Engineer: The target is a HIRAN domain-containing protein from Oscillospiraceae.

Target sequence: MKKKRFVTVVGGKHYLGTEVFSPGQTLVCKKEPQNSHDAEAVWVGVSPSCQAGYLANSPYTVAKGTMSAGRLYDQVPDVFRVRVLFVAGSQVICRVCPEQ

Starting minibinder: GIENLDESPEETRMAGRIGLNVFKDWYRRLLAEAEKEGSPERRRALEAEIREHVVATMRYNMSYAPEFRPFLEGFIRELEAA

This is the structural model for those sequences.
Amino acid sequence: MKKKRFVTVVGGKHYLGTEVFSPGQTLVCKKEPQNSHDAEAVWVGVSPSCQAGYLANSPYTVAKGTMSAGRLYDQVPDVFRVRVLFVAGSQVICRVCPEQ
Amino acid sequence: GIENLDESPEETRMAGRIGLNVFKDWYRRLLAEAEKEGSPERRRALEAEIREHVVATMRYNMSYAPEFRPFLEGFIRELEAA
């Protein structure tokens, strides 16, 4: 079996709220290389057009055992999906879905 | 229905350990917030609410992903015994 990669989604309170996330949910991830605050930013939405957060990319927000957006960046396409495993306060732990 | 999250026992163990660490870290952060209360009585009340909230959240997550129960139930019992 191919090794699974885990990531942390954060920032939900700034968009749809943290209540939008539930285990088993699939989220859309899009690289945002034009992001002026973080060239490794990965946008996260409940749909291709509806933002729900970002992938965590700092030691303050990345949950232990998950990959930062920067470590993941070169391993994934520009658009990919993640699946929610569990929701713990402001941190949403996800598994990166296999490529089609 | 609940989506299949993991098929591999190794992947389930990795996710379960991550989950346990996340809930323990979250609990510690909430306790650190409670220490900022000036009243010892309010602090103790808030700590009890925190334990209940973290347990409820772990149980919520297990309702969707019961394969994580073996990883979380020990910590649940620990918090319920406090």
């Amino acid at each position: 079996m191919k090794k699974k990669r885990f990531v942390t989604v954060v920032g939900g309170k700034h968009y749809l709220g943290t209540e939008v996330f539930s285990p088993g949910q699939t989220l859309v991830c899009k690289k945002e290389p034009q992001n002026s605050h973080d060239a490794e930013a990965v946008w996260v939405g409940v749909s291709p057009s509806c933002q729900a957060g970002y992938l965590a990319n700092s030691p303050y927000t990345v949950a232990k055992g998950t990959m930062s957006a920067g470590r993941l960046y070169d391993q994934v396409p520009d658009v990919f999906r993640v699946r929610v495993l569990f929701v713990a306060g402001s941190q949403v732990i996800c598994r990166v879905c296999p490529e089609q | 229905g609940i989506e299949n999250l993991d098929e591999s026992p190794e992947e389930t163990r990795m996710a379960g350990r991550i989950g346990l660490n996340v809930f323990k870290d979250w609990y510690r952060r909430l306790l650190a917030e409670a220490e900022k209360e000036g009243s010892p009585e309010r602090r103790r009340a808030l700590e009890a609410e925190i334990r209940e909230h973290v347990v409820a959240t772990m149980r919520y997550n297990m309702s969707y992903a019961p394969e994580f129960r073996p990883f979380l139930e020990g910590f649940i019992r620990e918090l319920e015994a406090a």

Analyst: All structures and effects on binding here are computed predictions, not laboratory measurements.

Engineer: What happens with Phe68Ile, in the binder's third helix?

Analyst: Predicted affinity increases, and this becomes the best design so far. Both the old ring and the new branched side chain rest against target Phe86. Isoleucine keeps the contact hydrophobic with less bulk, but the partner is the same, so the contacts don't explain the gain.

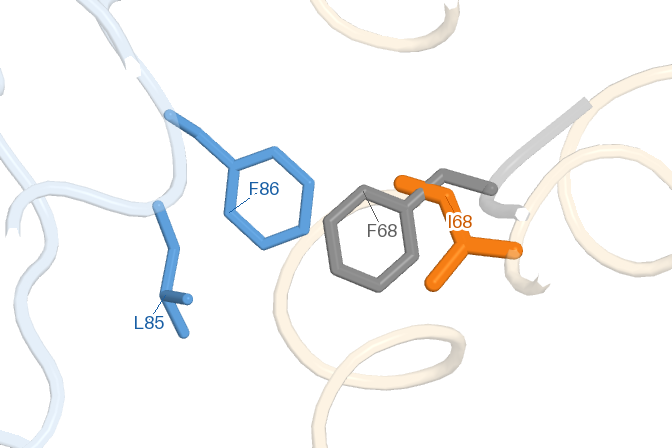
Phe68Ile, with the old side chain in gray, the new one in orange, and target Leu85 and Phe86 in blue. In every panel, a dashed line is a polar contact in that particular model; a bond that most other predictions lack is treated as absent in the text.

Engineer: What about Asp6Glu, in the binder's opening loop, together with Ile68Met?

Analyst: That variant is expected to be a weaker binder, so Ile68 stays. Asp6 has no stable partner, while Ile68 lies against target Phe86. A flexible methionine might fit there less well, but the variant cannot be placed reliably on the target, and either change could be responsible.

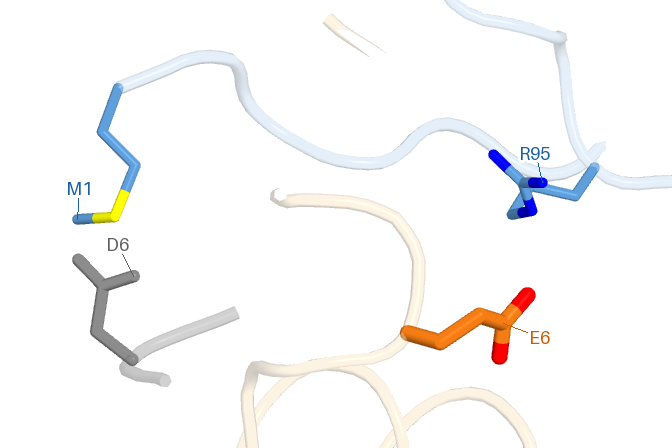
Asp6Glu, with the variant overlaid on the earlier design's pose, and target Met1 and Arg95.

Engineer: How does Trp26Leu fare, in the first helix?

Analyst: The modelled interaction gets weaker, and tryptophan is kept. Its broad ring covers target Ala88 and Gly89, which leucine only grazes. Those small residues leave their backbone accessible, so a large, flat side chain probably suits this surface better than a short, branched one.

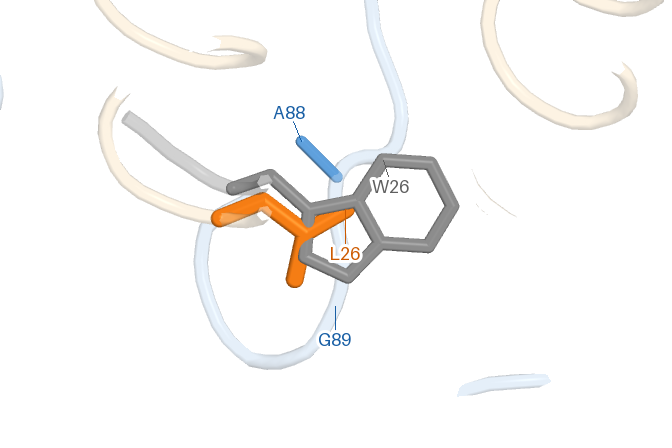
Trp26Leu with target Ala88 and Gly89.

Engineer: And Asp6Ser in the loop, with Glu11Gly in the first helix?

Analyst: Predicted affinity decreases, so neither is carried forward. Binder position 6 lacks a lasting contact either way. Glu11 leans on target Lys4, whereas glycine hardly reaches target Lys4 or Phe6. Glycine removes a negative charge beside a lysine and tends to loosen helices, making it the likelier cause, though the two changes aren't separated.

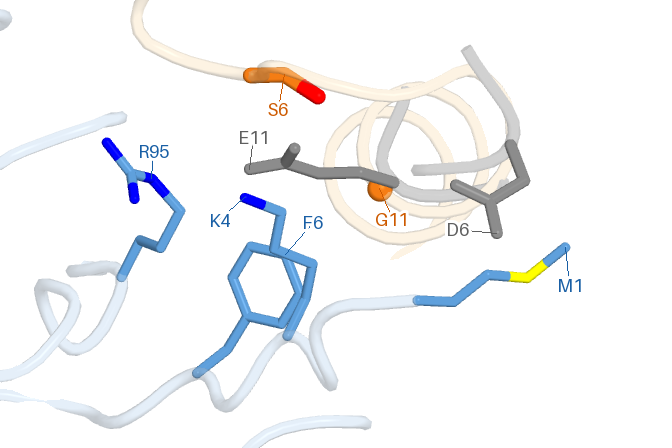
Glu11Gly and Asp6Ser with target Met1, Lys4, Phe6 and Arg95.

Engineer: What do Glu11Lys and Ile18Val do, both in the first helix?

Analyst: The variant is predicted to bind far more weakly and is set aside. In the best design so far, Glu11 meets target Lys4, and Ile18 nestles among target Phe6, Gly65, Thr66 and Ile93. Lysine could bring charge repulsion, and the shorter valine could leave a gap. With no dependable arrangement for the new complex, both remain inferences.

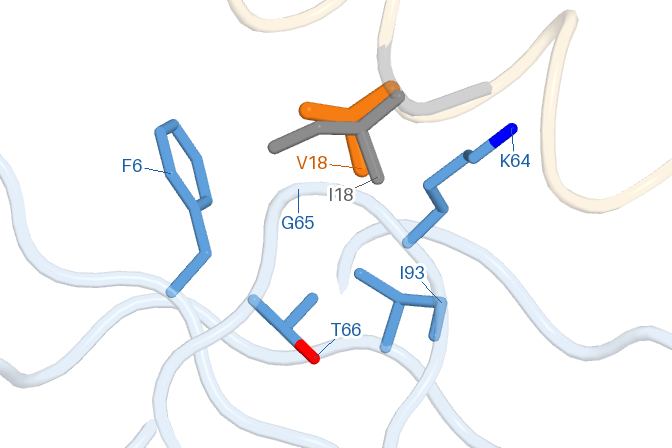
Ile18Val with target Phe6, Lys64, Gly65, Thr66 and Ile93.

Engineer: How about Val22Phe in the first helix and Tyr64Arg in the second?

Analyst: Together they are predicted to be very damaging, and both are dropped. Val22 normally touches target Ile93, and Tyr64 lies against target Pro23. The new side chains' positions are too uncertain to interpret. Phenylalanine may crowd its site, while arginine gives up the aromatic face that often pairs well with proline.

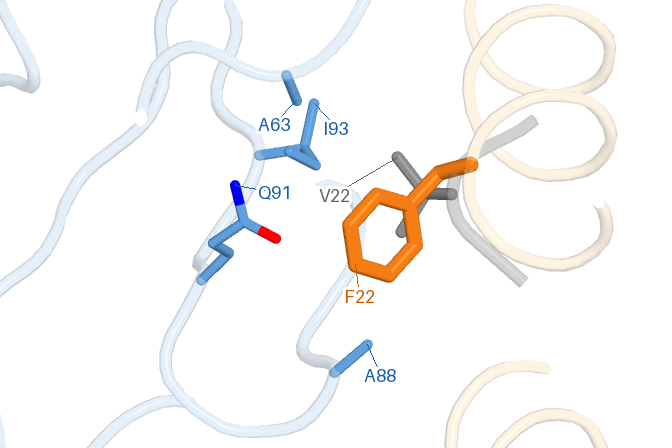
Val22Phe with target Ala63, Ala88, Gln91 and Ile93.

Engineer: What follows from Ile18Phe plus Asn61Leu, in the second helix?

Analyst: The modelled interaction gets much weaker, so the best design so far stands. Ile18 occupies the site between target Phe6 and Ile93, while Asn61 touches target Phe86 and hydrogen bonds to the backbone of target Val87. A rigid ring may not fit the former site, and leucine's side chain cannot make that bond. No trustworthy pose emerges to show whether either matters.

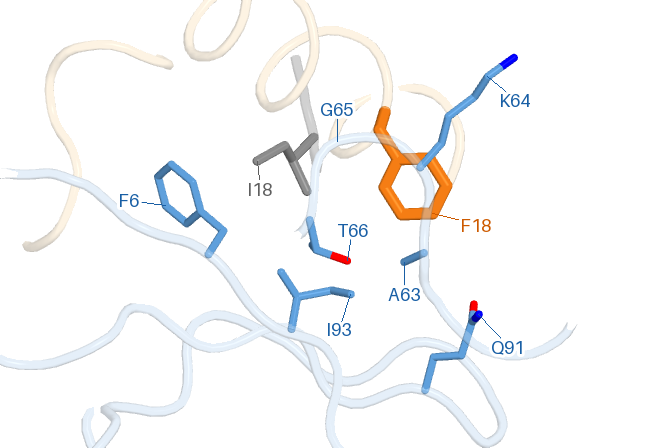
Ile18Phe with target residues including Phe6, Gly65, Thr66 and Ile93.

Engineer: What about Met14Glu alone, in the first helix?

Analyst: It is predicted to bind more weakly, and methionine stays. Both side chains sit against target Phe6, so the contact survives. The likely cost is chemical, since a charged carboxylate is a poorer neighbor for an aromatic face than methionine's nonpolar, sulfur-containing chain.

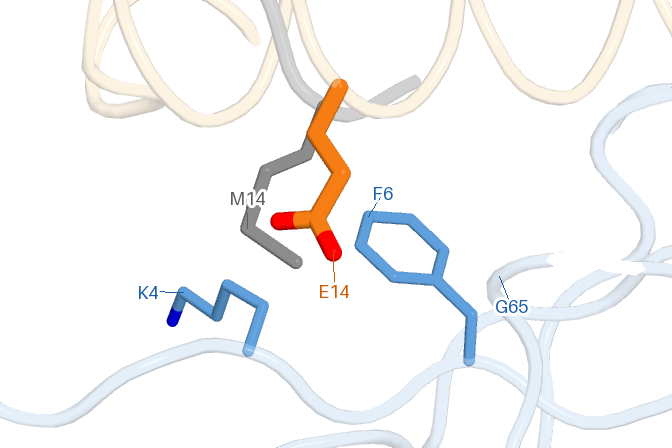
Met14Glu with target Lys4, Phe6 and Gly65.

Engineer: And Met14Glu combined with Val22Phe?

Analyst: Predicted affinity decreases against the best design so far, and neither is kept. Glu14 still meets target Phe6. Phe22 retains valine's contact with target Ile93 and also reaches target Ala63, Ala88 and Gln91, while binder Glu7 picks up target Arg95. Met14Glu is already unfavorable alone, and the ring's wider reach doesn't rescue it.

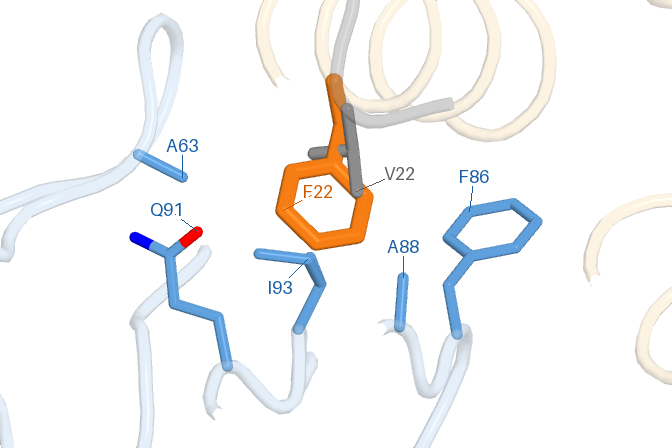
Val22Phe with target Ala63, Phe86, Ala88, Gln91 and Ile93.

Engineer: What happens with Glu7Leu in the opening loop and Asn61Val?

Analyst: This variant is predicted to bind far more tightly and becomes the best design so far. Glu7 only brushes target Lys4, and Leu7 only brushes target Leu85. Val61 stays against target Phe86 but gives up asparagine's hydrogen bond to the backbone of target Val87.

The binder also shifts. Its Ile2 reaches target Pro23, and its Leu5 settles against target Leu85 and forms a backbone hydrogen bond with target Arg83, while its Ala15 leaves target Phe6. Replacing polar side chains with nonpolar ones plausibly suits this hydrophobic strand, but neither change can take the credit alone.

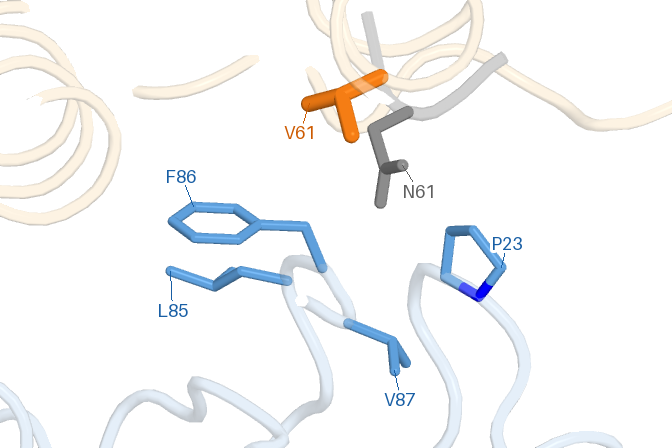
Asn61Val with target Pro23, Leu85, Phe86 and Val87.

Engineer: From there, what do Leu7Phe and Met14His do?

Analyst: Predicted affinity decreases sharply, so Leu7 and Met14 remain. Phe7 rests on target Phe6 instead of skimming target Leu85. Met14 spans target Lys3, Lys4 and Phe6, whereas histidine keeps only Phe6 of these and hydrogen bonds to the backbone of target Gly65. Binder Leu5 loses its bond to target Arg83, and binder Val22 parts from target Gln91. The new contacts apparently don't repay those losses.

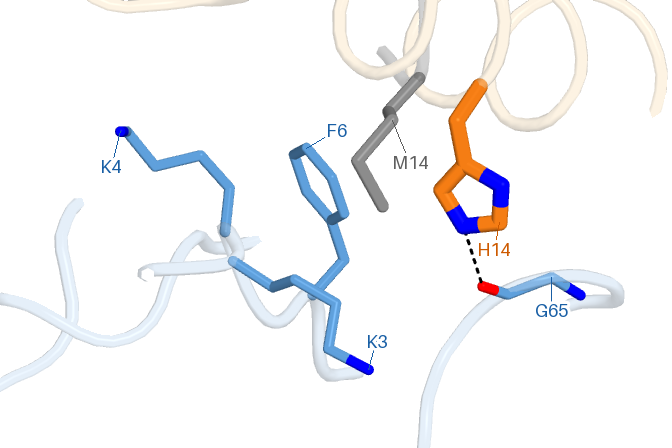
Met14His with target Lys3, Lys4, Phe6 and Gly65.

Engineer: How about Gly19Trp, in the first helix, with Tyr64Leu?

Analyst: That is expected to be a much weaker binder and is not retained. Gly19 lies just within reach of target Phe86, possibly leaving no room for tryptophan. Tyr64 now both touches target Pro23 and hydrogen bonds to the backbone of target Leu85, a bond leucine's side chain cannot supply. The variant's placement is unreliable, so these explanations are tentative.

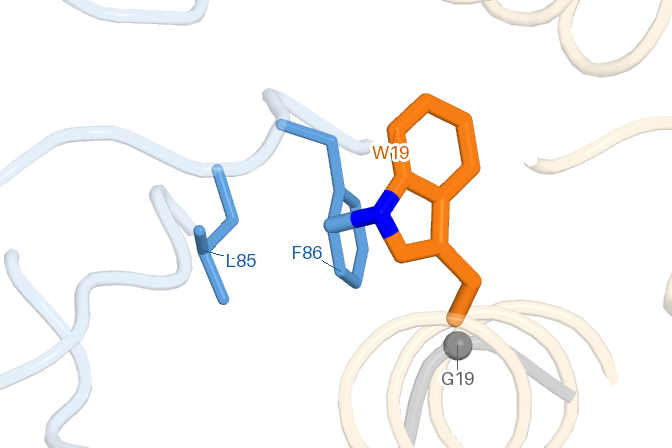
Gly19Trp with target Leu85 and Phe86.

Engineer: What about Glu3Val in the opening loop, with Ile68Phe?

Analyst: The modelled interaction gets stronger, making this the best design so far. Neither Glu3 nor Ile68 has a steady partner beforehand, but Val3 meets target Pro23 and Phe68 reaches target Phe86. Binder Leu7 settles onto target Leu85 and Arg95, and binder Ala15 regains target Phe6. In exchange, Ile2 leaves target Pro23, Met14 leaves target Lys3, and Leu5 loses its bond to target Arg83.

This reverses the earlier Phe68Ile. The shifted pose may favor the longer side chain, or Val3 may supply the gain.

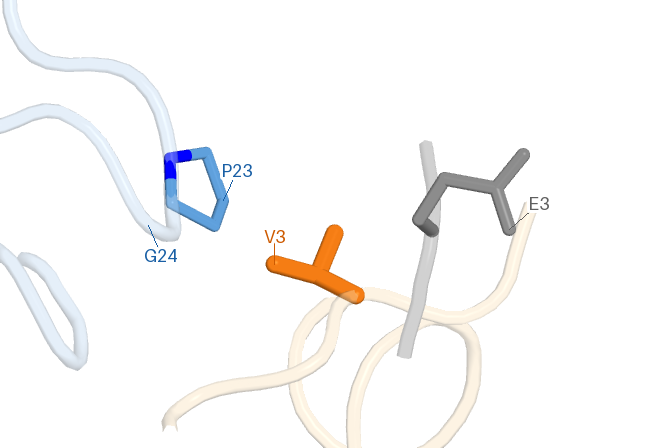
Glu3Val with target Pro23 and Gly24.

Engineer: What does Met14Glu do in this setting?

Analyst: It is predicted to be tolerated, with about the same affinity, and Met14 stays. Methionine touches target Lys4 and Phe6, while glutamate keeps only Phe6. The same change is unfavorable in the earlier design, so its cost seems to depend on the surrounding interface. The contacts don't show why.

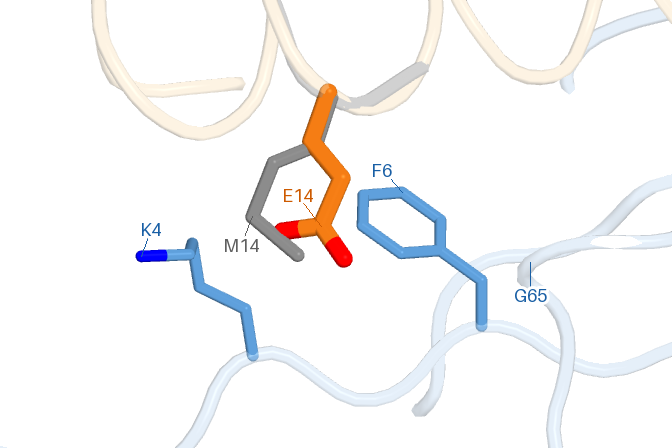
Met14Glu with target Lys4, Phe6 and Gly65.

Engineer: And Ala45Arg with Tyr64Arg, both in the second helix?

Analyst: The pair is predicted to be damaging and is left out. Binder position 45 makes no consistent contact with either side chain. Arg64 still lies against target Pro23 but lacks tyrosine's hydrogen bond to the backbone of target Leu85, and binder Leu7 also slips off that leucine. This suggests position 64 is responsible, although an indirect effect of Arg45 is possible.

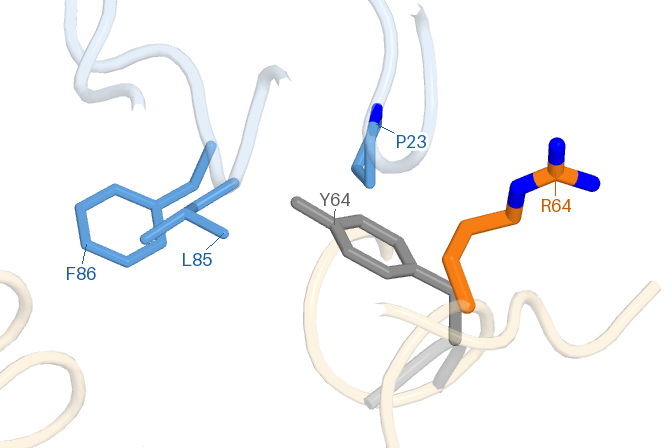
Tyr64Arg with target Pro23, Leu85 and Phe86.

Engineer: How does Met14Val fare?

Analyst: Predicted affinity is essentially unchanged, and the best design so far keeps methionine. Valine holds on to target Phe6 and lets go of target Lys4, as glutamate does. In this setting, methionine's reach to the lysine appears dispensable.

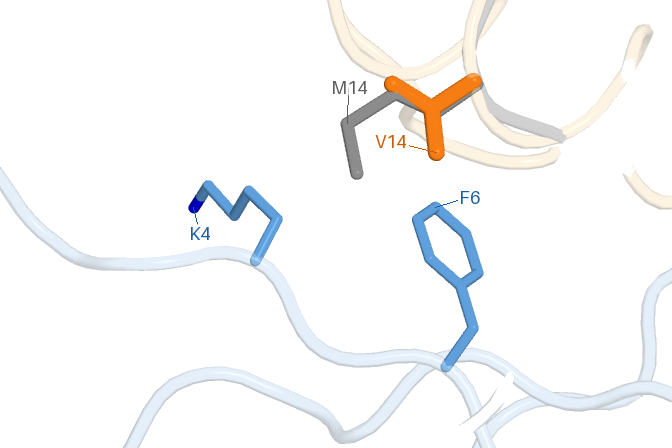
Met14Val with target Lys4 and Phe6.

Engineer: What happens with Gly19Trp and Trp26Met?

Analyst: The modelled interaction gets far weaker, and neither is adopted. Gly19 sits close to target Phe86, and Trp26 covers target Ala88 and Gly89, but no credible pose shows where their replacements go. Both variants containing Trp19 fare very poorly, which fits a clash. Each also removes an aromatic residue from the interface, however, so the blame is uncertain.

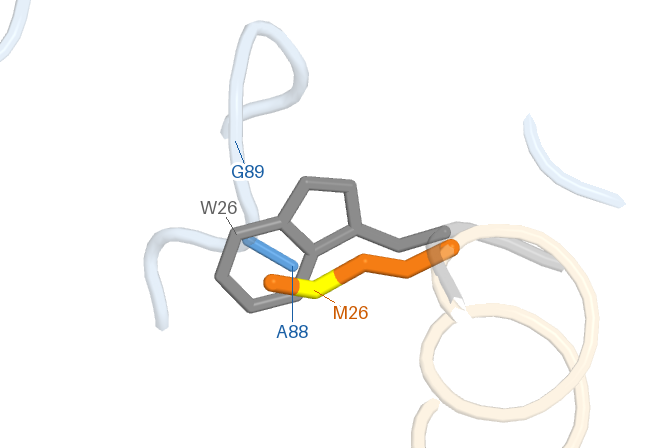
Trp26Met with target Ala88 and Gly89.

Engineer: What about Leu7Lys with Ile18Met?

Analyst: The variant is predicted to bind much more weakly and is discarded. Lys7 loses leucine's hold on target Leu85 and Arg95, perhaps repelled by the arginine. Met18 keeps isoleucine's partners, target Phe6, Gly65, Thr66 and Ile93, and adds target Phe86. Elsewhere, binder Ile2 gains target Pro23 and binder Val3 gains target Leu85, but Met14 leaves target Phe6 and Val22 leaves target Ala88. Either change could be unsettling the first helix's fit.

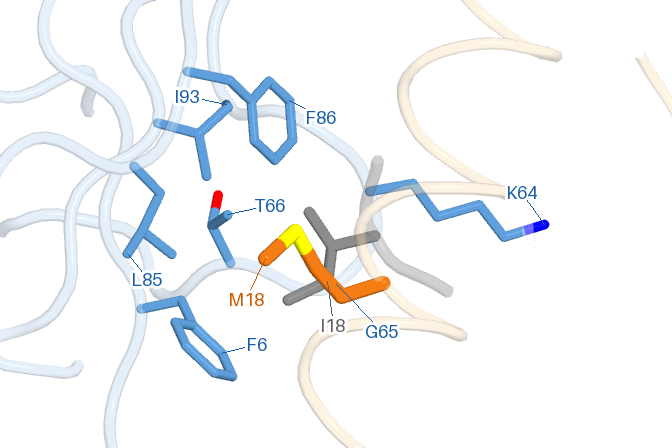
Ile18Met with target residues including Phe6, Gly65, Thr66, Phe86 and Ile93.

Engineer: Which design is best overall?

Analyst: The one carrying Glu3Val, Glu7Leu and Asn61Val, with the original Phe68 restored. It is expected to be a far stronger binder than the start, and its interface is predicted with confidence.

Final sequence: GIVNLDLSPEETRMAGRIGLNVFKDWYRRLLAEAEKEGSPERRRALEAEIREHVVATMRYVMSYAPEFRPFLEGFIRELEAA

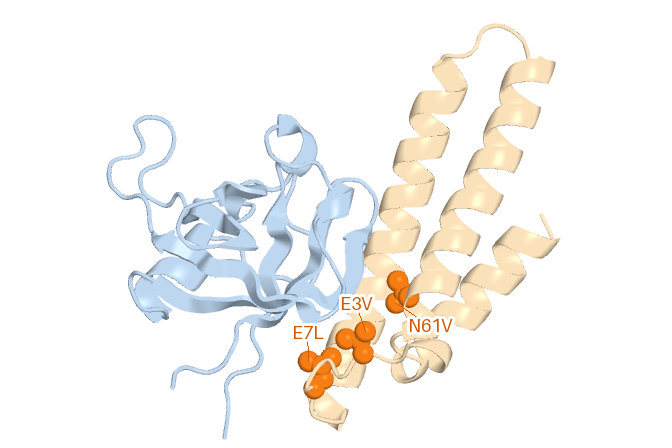
The whole final complex, with the target in pale blue, the binder in pale orange, and side chains that differ from the start as orange spheres.

Engineer: What does this target want from a binder?

Analyst: The predictions favor nonpolar cover for its exposed strands. Binder Val22, Phe23, Val61 and Phe68 surround target Phe86, while binder Leu5 and Leu7 cover target Leu85. Binder Ile18 bridges target Phe6 and Ile93, and every variant replacing it fares much worse, though always alongside another change.

Aromatic side chains are favored at binder position 26, over target Ala88 and Gly89, and at position 64, where tyrosine bonds to the target's backbone and joins binder Val3 and Tyr60 around target Pro23. Polar partners complete the modelled interface: binder Glu10 and Glu11 form salt bridges with target Lys4 and Arg95, respectively, and binder Arg29 hydrogen bonds to target Gln91. Binder position 14 is more forgiving, accepting valine or glutamate in the final design.

On evidence mostly from paired changes, the predictions favor keeping binder position 19 tiny, positions 22 and 61 compact and nonpolar, and positions 3 and 7 aliphatic. They disfavor lysine at 7 or 11, glycine at 11, and losing the rings at 26 or 64.